Side-chain replacements in a minibinder against a hemerythrin-like protein

The target is a hemerythrin-like domain-containing protein from Rhodospirillales: MSAYEWTPDLSVGDAEIDHDHRELFRLFHLLEGGDPSEDLLGDIIGRLESYARTHFDREEALLRQYGYPDFDEHVKGHRLFIEWLDAVRNTYARSVETPFEIGATVNQFLGEWLVHHVQHEDLRYRDFIAAHKGGDE

The starting binder is a 91-residue helical miniprotein: MSEREKFYKRINLMKKIATEQARKDPDKMNLYMIFYRLLLLLAEVEDDAEETAEKVFDRMAEASELKEYILERKDETMKLFREYKAEALAQ

Backbone model:
Amino acid sequence: MSAYEWTPDLSVGDAEIDHDHRELFRLFHLLEGGDPSEDLLGDIIGRLESYARTHFDREEALLRQYGYPDFDEHVKGHRLFIEWLDAVRNTYARSVETPFEIGATVNQFLGEWLVHHVQHEDLRYRDFIAAHKGGDE
Amino acid sequence: MSEREKFYKRINLMKKIATEQARKDPDKMNLYMIFYRLLLLLAEVEDDAEETAEKVFDRMAEASELKEYILERKDETMKLFREYKAEALAQ
């Protein structure tokens, strides 16, 4: 239905990470559902940032455990995303006349980021981890 | 259409163009995140003059824990800004 919906094809083979991805998509859909008020938008962005930090910590621990070669670049993506969300929150608080423009930007970019994060970065580490599980033993 | 409305139309067109290009080149997602953050900050000051974009970029990088990483991508980000702004103005 939505272009930004979690499906089983997006599974990385880790139940906690898959749950995190589903929750991120669910929070995104709260922004999709209509024309959010200023308070609701700010609240949802804050929840996205808090949950993303917890999820990124979990992912980074996993990737560090297996010595994922692209760990540093993956972490930079996580840091850029958090800083971007913080910038959105600060700009939204100061720019009342553009709530819809800010909301539309969050909606569109978050969707693209989530798809990229799960499809291109997280599935790549899934393949790496699967190939190296026997080697780690 | 007011100057303010024209400004936000340009910002939204540049965002749309960048989103389409990010989809085609996912390995550059970090570059597009930096570009989106630049657009967001330009929307805040309501000014997309190139001199303003360069100043805003430098302030963005200075405020980041990833300052060097962002600065290393300044030339490419500003190239995207010039190209996508020109494309948006042509529409």

The site is a largely helical face of the target, where Leu80, Phe81, Trp84, Phe109 and Trp113 form a hydrophobic patch bordered by polar residues such as Glu83, Arg94, Thr105 and Glu112. The binder lays its second helix along the patch, with its first helix and the loop around position 66 on either side. All structures and binding outcomes here are computer predictions, not measurements. Replacements are always in the binder, and each design is made from the best design so far.

The first design combines Glu44→Val and Leu66→Tyr. Glu44 hydrogen-bonds to the target's Thr91 and forms a salt bridge with its Arg94, while Leu66 rests on the target's Lys76, Arg79 and Leu80. According to the prediction, the pair makes the binder far worse at holding the target. No reliable pose emerges, so either lost polar bonds or the bulkier ring could be responsible.

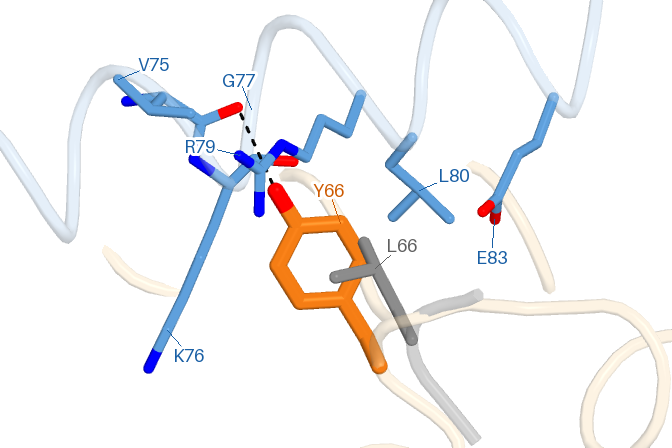
Leu66→Tyr near the target's Lys76, Arg79 and Leu80, with the old side chain gray, the new one orange and target residues blue. The close-ups each come from a single predicted structure, whose polar contacts are dashed; a bond that most other predictions lack is treated as absent in the text.

Lys16→Gln alters a first-helix residue with no lasting target contact. Modelled binding moves neither up nor down. Glutamine finds no steady partner either, so the charge seems to matter little, and lysine stays.

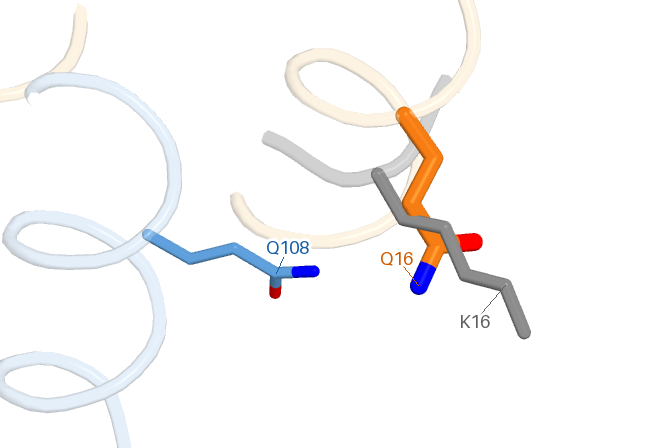
Lys16→Gln beside the target's Gln108.

Next come Ile34→Val and Leu66→Phe, at two residues that both lean on the target's Leu80. Compared with the best design so far, this binder shows a large predicted loss of affinity. Valine no longer reaches Leu80, and phenylalanine lies on the target's Arg79 and Glu83 instead. The binder's Ile70 also leaves Leu80, suggesting that uncovering this leucine is costly.

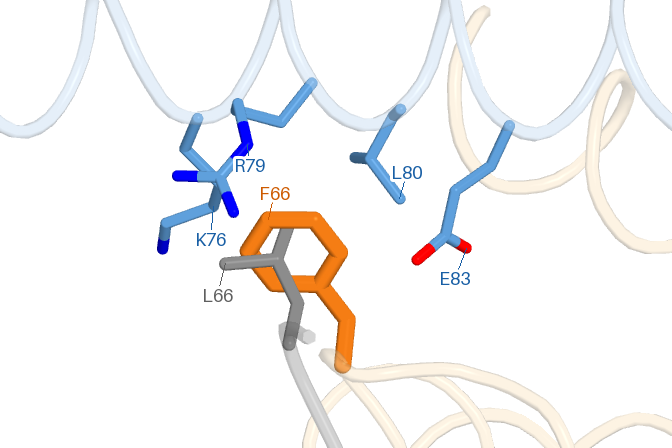
Leu66→Phe among the target's Lys76, Arg79, Leu80 and Glu83.

Ser64→Glu is paired with Leu66→Tyr, in the loop where the serine hydrogen-bonds to the target's Glu83 and the leucine covers its Leu80. The computed effect on binding is strongly negative, and the binder cannot be placed with confidence. A new carboxylate might repel Glu83, but Tyr66, shared with the first design, is also suspect.

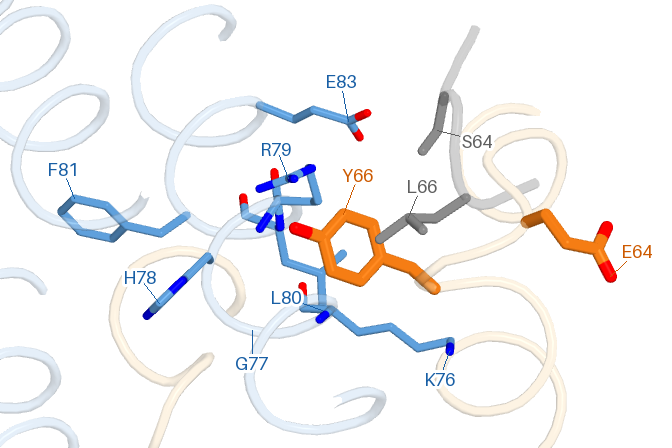
Leu66→Tyr and Ser64→Glu, overlaid on the earlier pose near the target's Arg79, Leu80 and Glu83.

Tyr8→His replaces a ring that only grazes the target's Thr98. All told, the variant is predicted to bind about as before. Histidine holds no steady contact, so little seems at stake in this pose, and tyrosine is retained.

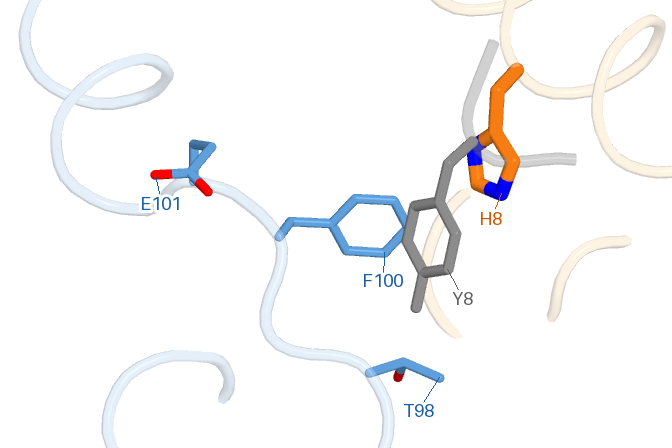
Tyr8→His near the target's Thr98, Phe100 and Glu101.

Tyr8→Gln comes with Glu65→Trp. Tyr8 has only that glancing contact, whereas Glu65 bonds through its backbone to the target's Glu83, despite their like charges. The prediction makes this binder much worse at holding the target, with no dependable pose. Since position 8 tolerated histidine, a bulky indole in the loop is the likelier cause, though it is not tested alone.

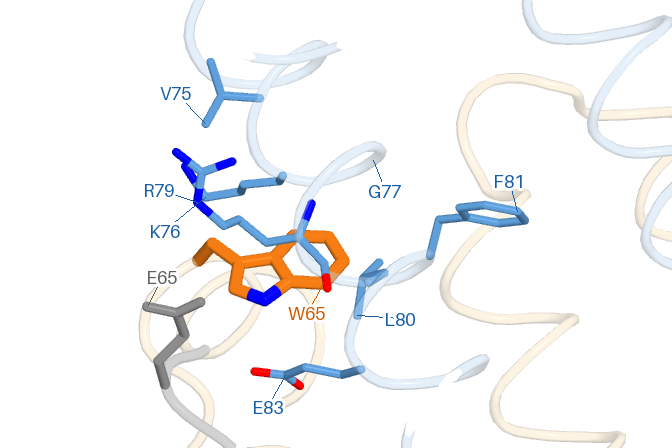
Glu65→Trp, overlaid on the earlier pose near the target's Arg79, Leu80 and Glu83.

Met29→Phe changes a second-helix residue lying against the target's Trp113 and His116. Per the model, binding moves upward, and this becomes the best design so far. The ring keeps both contacts and adds the target's Phe109 and Glu112, while the binder's Thr19 also settles onto Phe109. A flat, rigid side chain probably fills this aromatic corner better than flexible methionine.

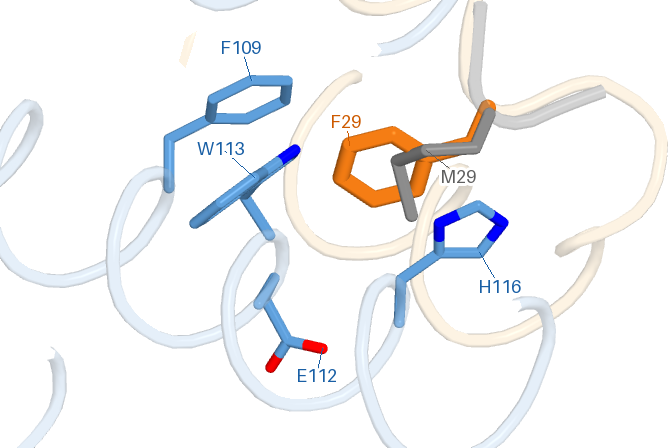
Met29→Phe against the target's Phe109, Glu112, Trp113 and His116.

Phe29→Trp enlarges that ring, and Tyr36→Phe removes the hydroxyl from a residue that touches the target's Trp84 and Phe109 and hydrogen-bonds to its Thr105 and Val106. Predicted affinity falls far below that of the best design so far. With no trustworthy pose, crowding at 29 cannot be distinguished from lost polarity at 36.

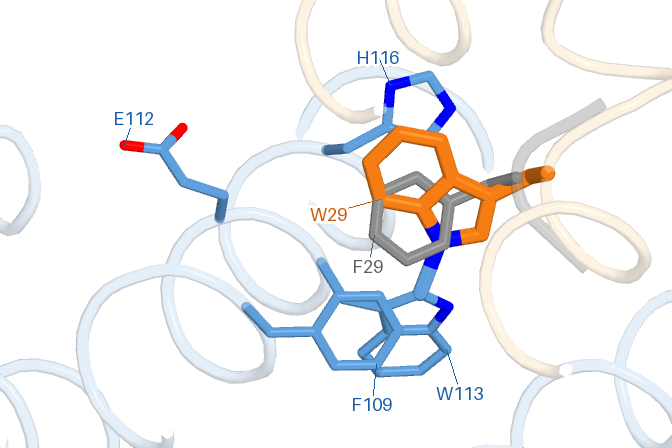
Phe29→Trp beside the target's Phe109, Glu112, Trp113 and His116.

Pro26→Gln and Leu66→Arg alter two loops, where proline meets the target's His120 and leucine its Lys76, Arg79 and Leu80. The effect on modelled binding is sharply negative, leaving the pose uncertain. Losing proline may loosen its loop, and arginine would bring positive charge to an already basic spot.

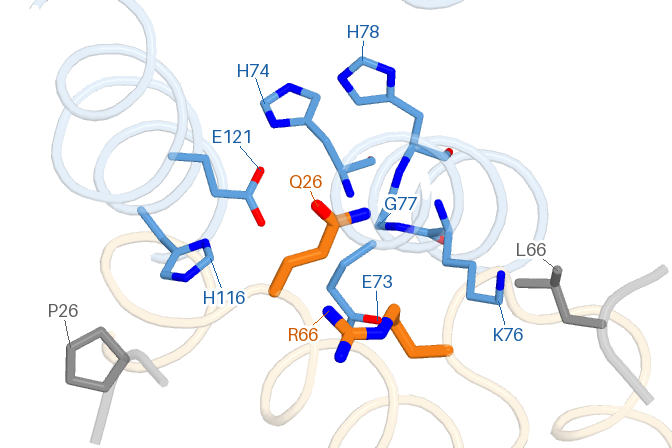
Leu66→Arg and Pro26→Gln, overlaid on the earlier pose with the target's Glu73, Lys76 and His116.

Arg59→Glu reverses a charge on the third helix, at a residue with no steady target contact. The variant is predicted to bind far more weakly and has no convincing pose. The contacts do not explain this; the binder's own fold or overall charge may be involved.

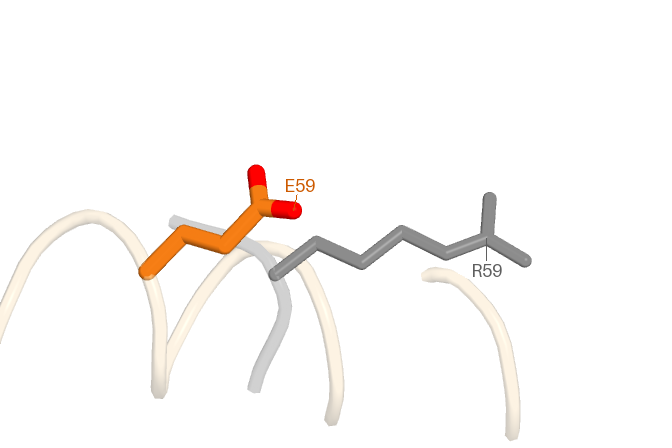
Arg59→Glu, overlaid on the earlier pose, with no target residue close enough to draw.

Lys15→Met is tried with Tyr36→His. The lysine touches the target's Phe100 and hydrogen-bonds to its Thr105, and the tyrosine spans its Trp84, Thr105, Val106 and Phe109. According to the prediction, the binder now holds the target better, and both replacements are carried forward. Methionine rests on Thr105, histidine on Phe109, and the binder's Asn12 takes up a hydrogen bond to Thr105. The first helix may seat more comfortably, but neither replacement can claim the gain alone.

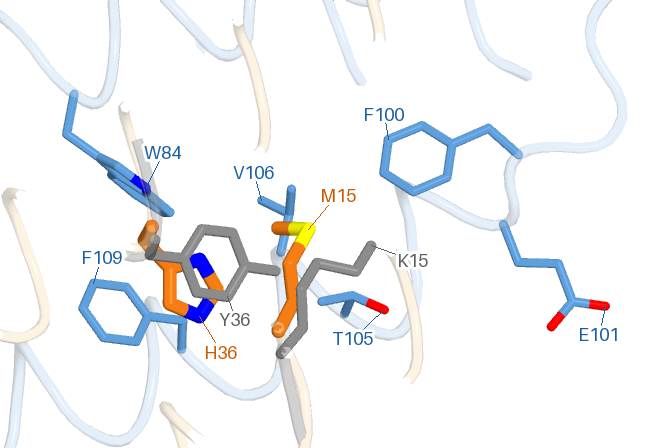
Tyr36→His and Lys15→Met near the target's Trp84, Phe100, Thr105 and Phe109.

His36→Tyr, restoring the earlier ring against the target's Phe109, accompanies Glu44→Ala, which removes the salt bridge to its Arg94. Computed binding stays about level, and neither is kept. Tyrosine regains its bonds to the target's backbone, alanine just brushes Arg94, and the binder's Asn12 loses its bond to Thr105. Either the salt bridge is dispensable or these changes cancel.

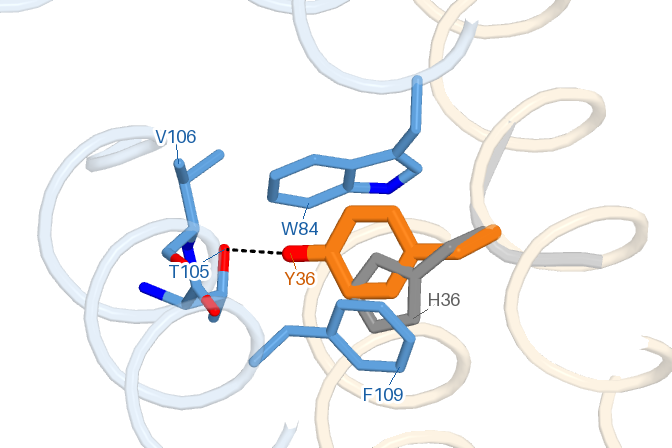
His36→Tyr among the target's Trp84, Thr105, Val106 and Phe109.

His36→Tyr, again at the Phe109 contact, is now combined with Tyr84→Ile, on the binder's fourth helix and clear of the target. Compared with the best design so far, predicted affinity is essentially unchanged, so that design stands. Tyrosine recovers its hydrogen bonds and isoleucine makes no steady contact. Either ring seems to serve at 36, hinting that Met15 contributed to the earlier gain.

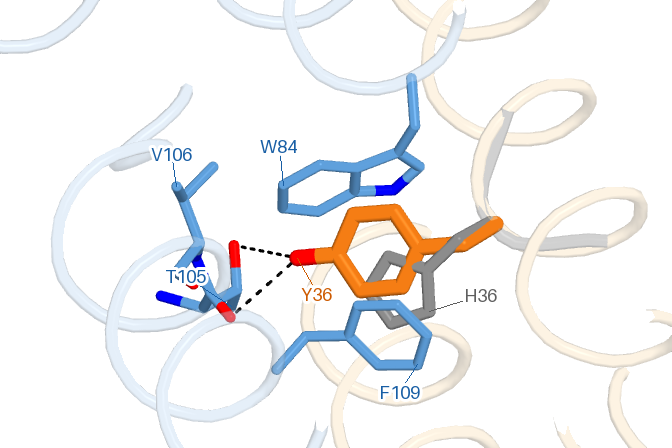
His36→Tyr with the target's Trp84, Thr105, Val106 and Phe109.

Lys16→Gln and Glu44→Ala are brought together. Here the lysine skims the target's Thr105 and Gln108, and the glutamate pairs with its Arg94. The predicted effect on binding is positive, and both join the best design so far. Glutamine lies on Thr105, while alanine sits against the target's Thr91 and bonds through the backbone to Arg94. The binder's Tyr8 and Ile11 leave the target's Phe100, and its Arg4 gains hydrogen bonds to the target's Ser95 and Thr98 and a salt bridge to Glu101. Both replacements appeared earlier in neutral designs, so the benefit probably depends on context, perhaps on this reseating of the first helix.

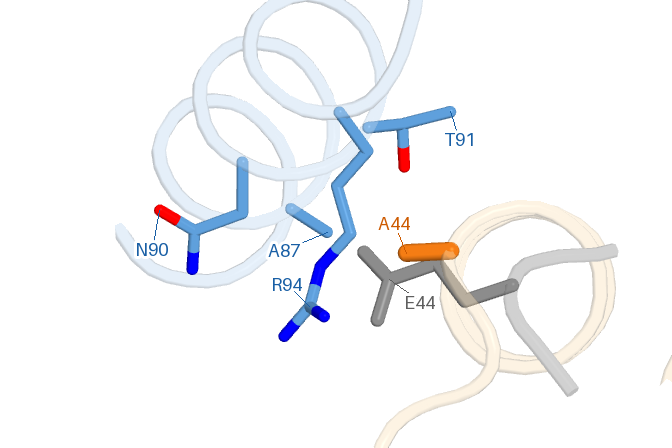
Glu44→Ala near the target's Ala87, Asn90, Thr91 and Arg94.

Thr19→Arg and His36→Val flank the target's Phe109. Threonine also touches its Gln108 and Glu112, and histidine now hydrogen-bonds to its Trp84 and touches Val106. All told, the variant is expected to bind much more weakly. Arginine gains a salt bridge to Glu112 but leaves Phe109, valine cannot make histidine's hydrogen bond, and the binder's Arg4 loses its partners. The new ion pair apparently cannot repay those losses.

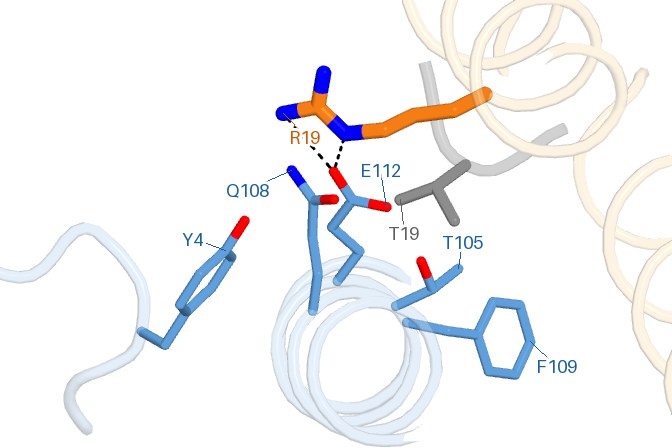
Thr19→Arg near the target's Gln108, Phe109 and Glu112.

Arg4→Tyr replaces the residue bonded to the target's Ser95, Thr98 and Glu101, and Leu41→Ile one that scarcely reaches its Ala87. The prediction makes this binder far worse at holding the target. Neither new residue keeps a contact, the pose shifts, and the binder's Tyr8 lets go of the target's Thr98, Glu101 and Ile102. Loss of the arginine anchor is the more plausible cause.

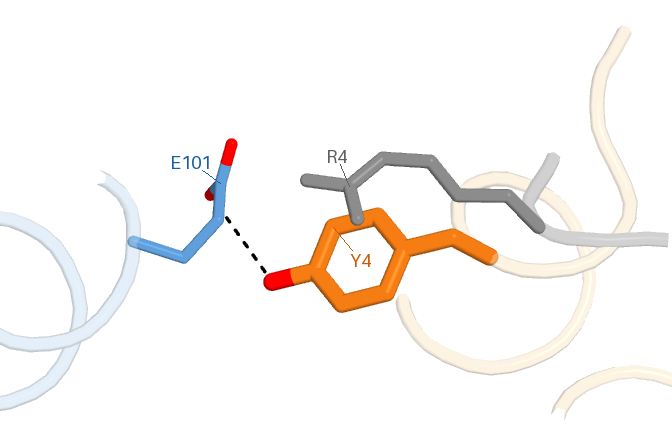
Arg4→Tyr near the target's Glu101, with the old binder overlaid on the new pose.

Met33→Lys changes a residue nestled among the target's Leu80, Phe81, Trp84, Phe109 and Trp113. Per the model, binding drops steeply, and no credible pose remains. Although similar in length, lysine would presumably bury a charge in the most hydrophobic part of the site.

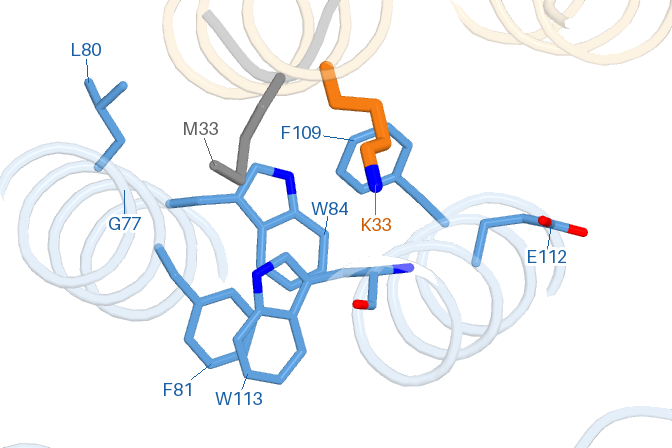
Met33→Lys, overlaid on the earlier pose among the target's Leu80, Phe81, Trp84, Phe109 and Trp113.

Ala44→Leu enlarges the residue beside the target's Thr91 and Arg94. Compared with the best design so far, the binder shows a loss of predicted affinity. Leucine touches Arg94, but the backbone bond disappears, as do the contacts of the binder's Arg4. The extra bulk may hold this end of the binder away from the target.

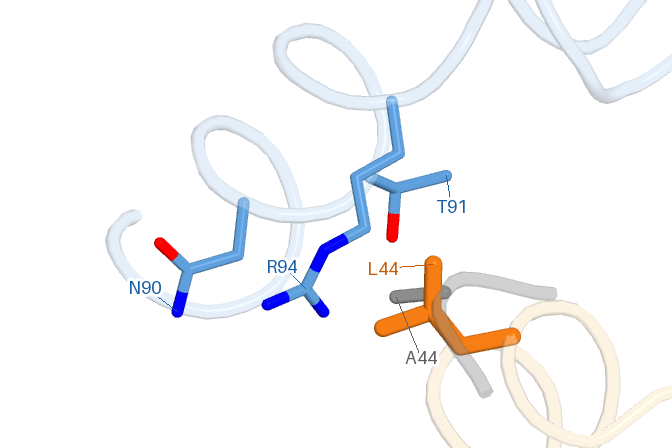
Ala44→Leu beside the target's Asn90, Thr91 and Arg94.

Arg4→Ile removes the polar links to the target's Ser95, Thr98 and Glu101, while Ile34→Val shortens a contact with its Leu80. The computed effect is strongly negative, with no well-defined pose. Both positions figured in earlier large losses, so either could be responsible.

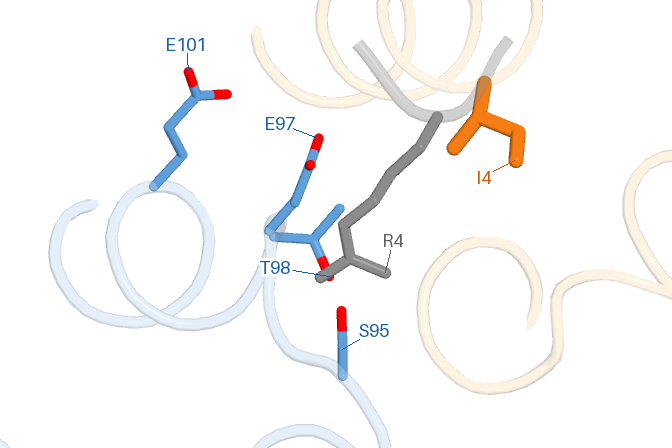
Arg4→Ile near the target's Ser95, Glu97, Thr98 and Glu101.

The best design overall carries Lys15→Met, Lys16→Gln, Met29→Phe, Tyr36→His and Glu44→Ala. It is predicted to bind far better than the start, with a confidently modelled interface.

Its sequence is: MSEREKFYKRINLMMQIATEQARKDPDKFNLYMIFHRLLLLLAAVEDDAEETAEKVFDRMAEASELKEYILERKDETMKLFREYKAEALAQ

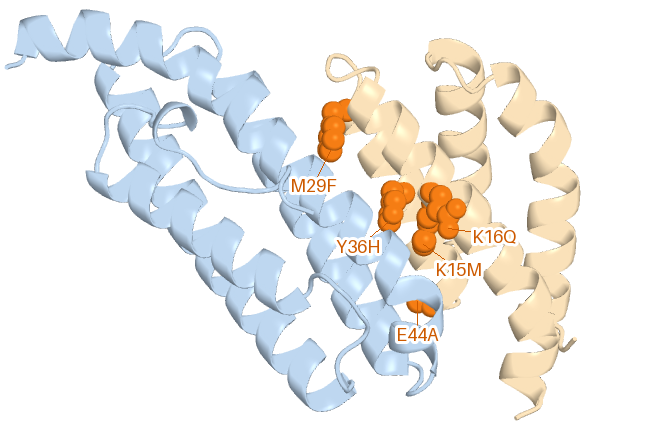
The final complex, with the target pale blue, the binder pale orange and side chains that differ from the start as orange spheres.

Against this target, the predictions favor a hydrophobic core on the binder's second helix: phenylalanine at 29 against the target's Phe109 and Trp113, uncharged methionine at 33 in the central patch, and Ile34 and Leu40 covering the target's Leu80 and Val88, respectively. Position 36 suits a ring that can hydrogen-bond, either histidine or tyrosine, and 44 does better with alanine than leucine. On the first helix, they favor Arg4 reaching the target's Glu101, neutral residues at 15 and 16 near its Thr105, and compact Thr19 on its Phe109, with the binder's Tyr8, Asn12 and Arg23 supplying further polar bonds.

The predictions argue against charge at 33, bulk at 44 and an acid at 59. Removing Arg4, shortening Ile34, enlarging Phe29 and altering the loop from 64 to 66 also look risky, although those replacements were only tested in pairs.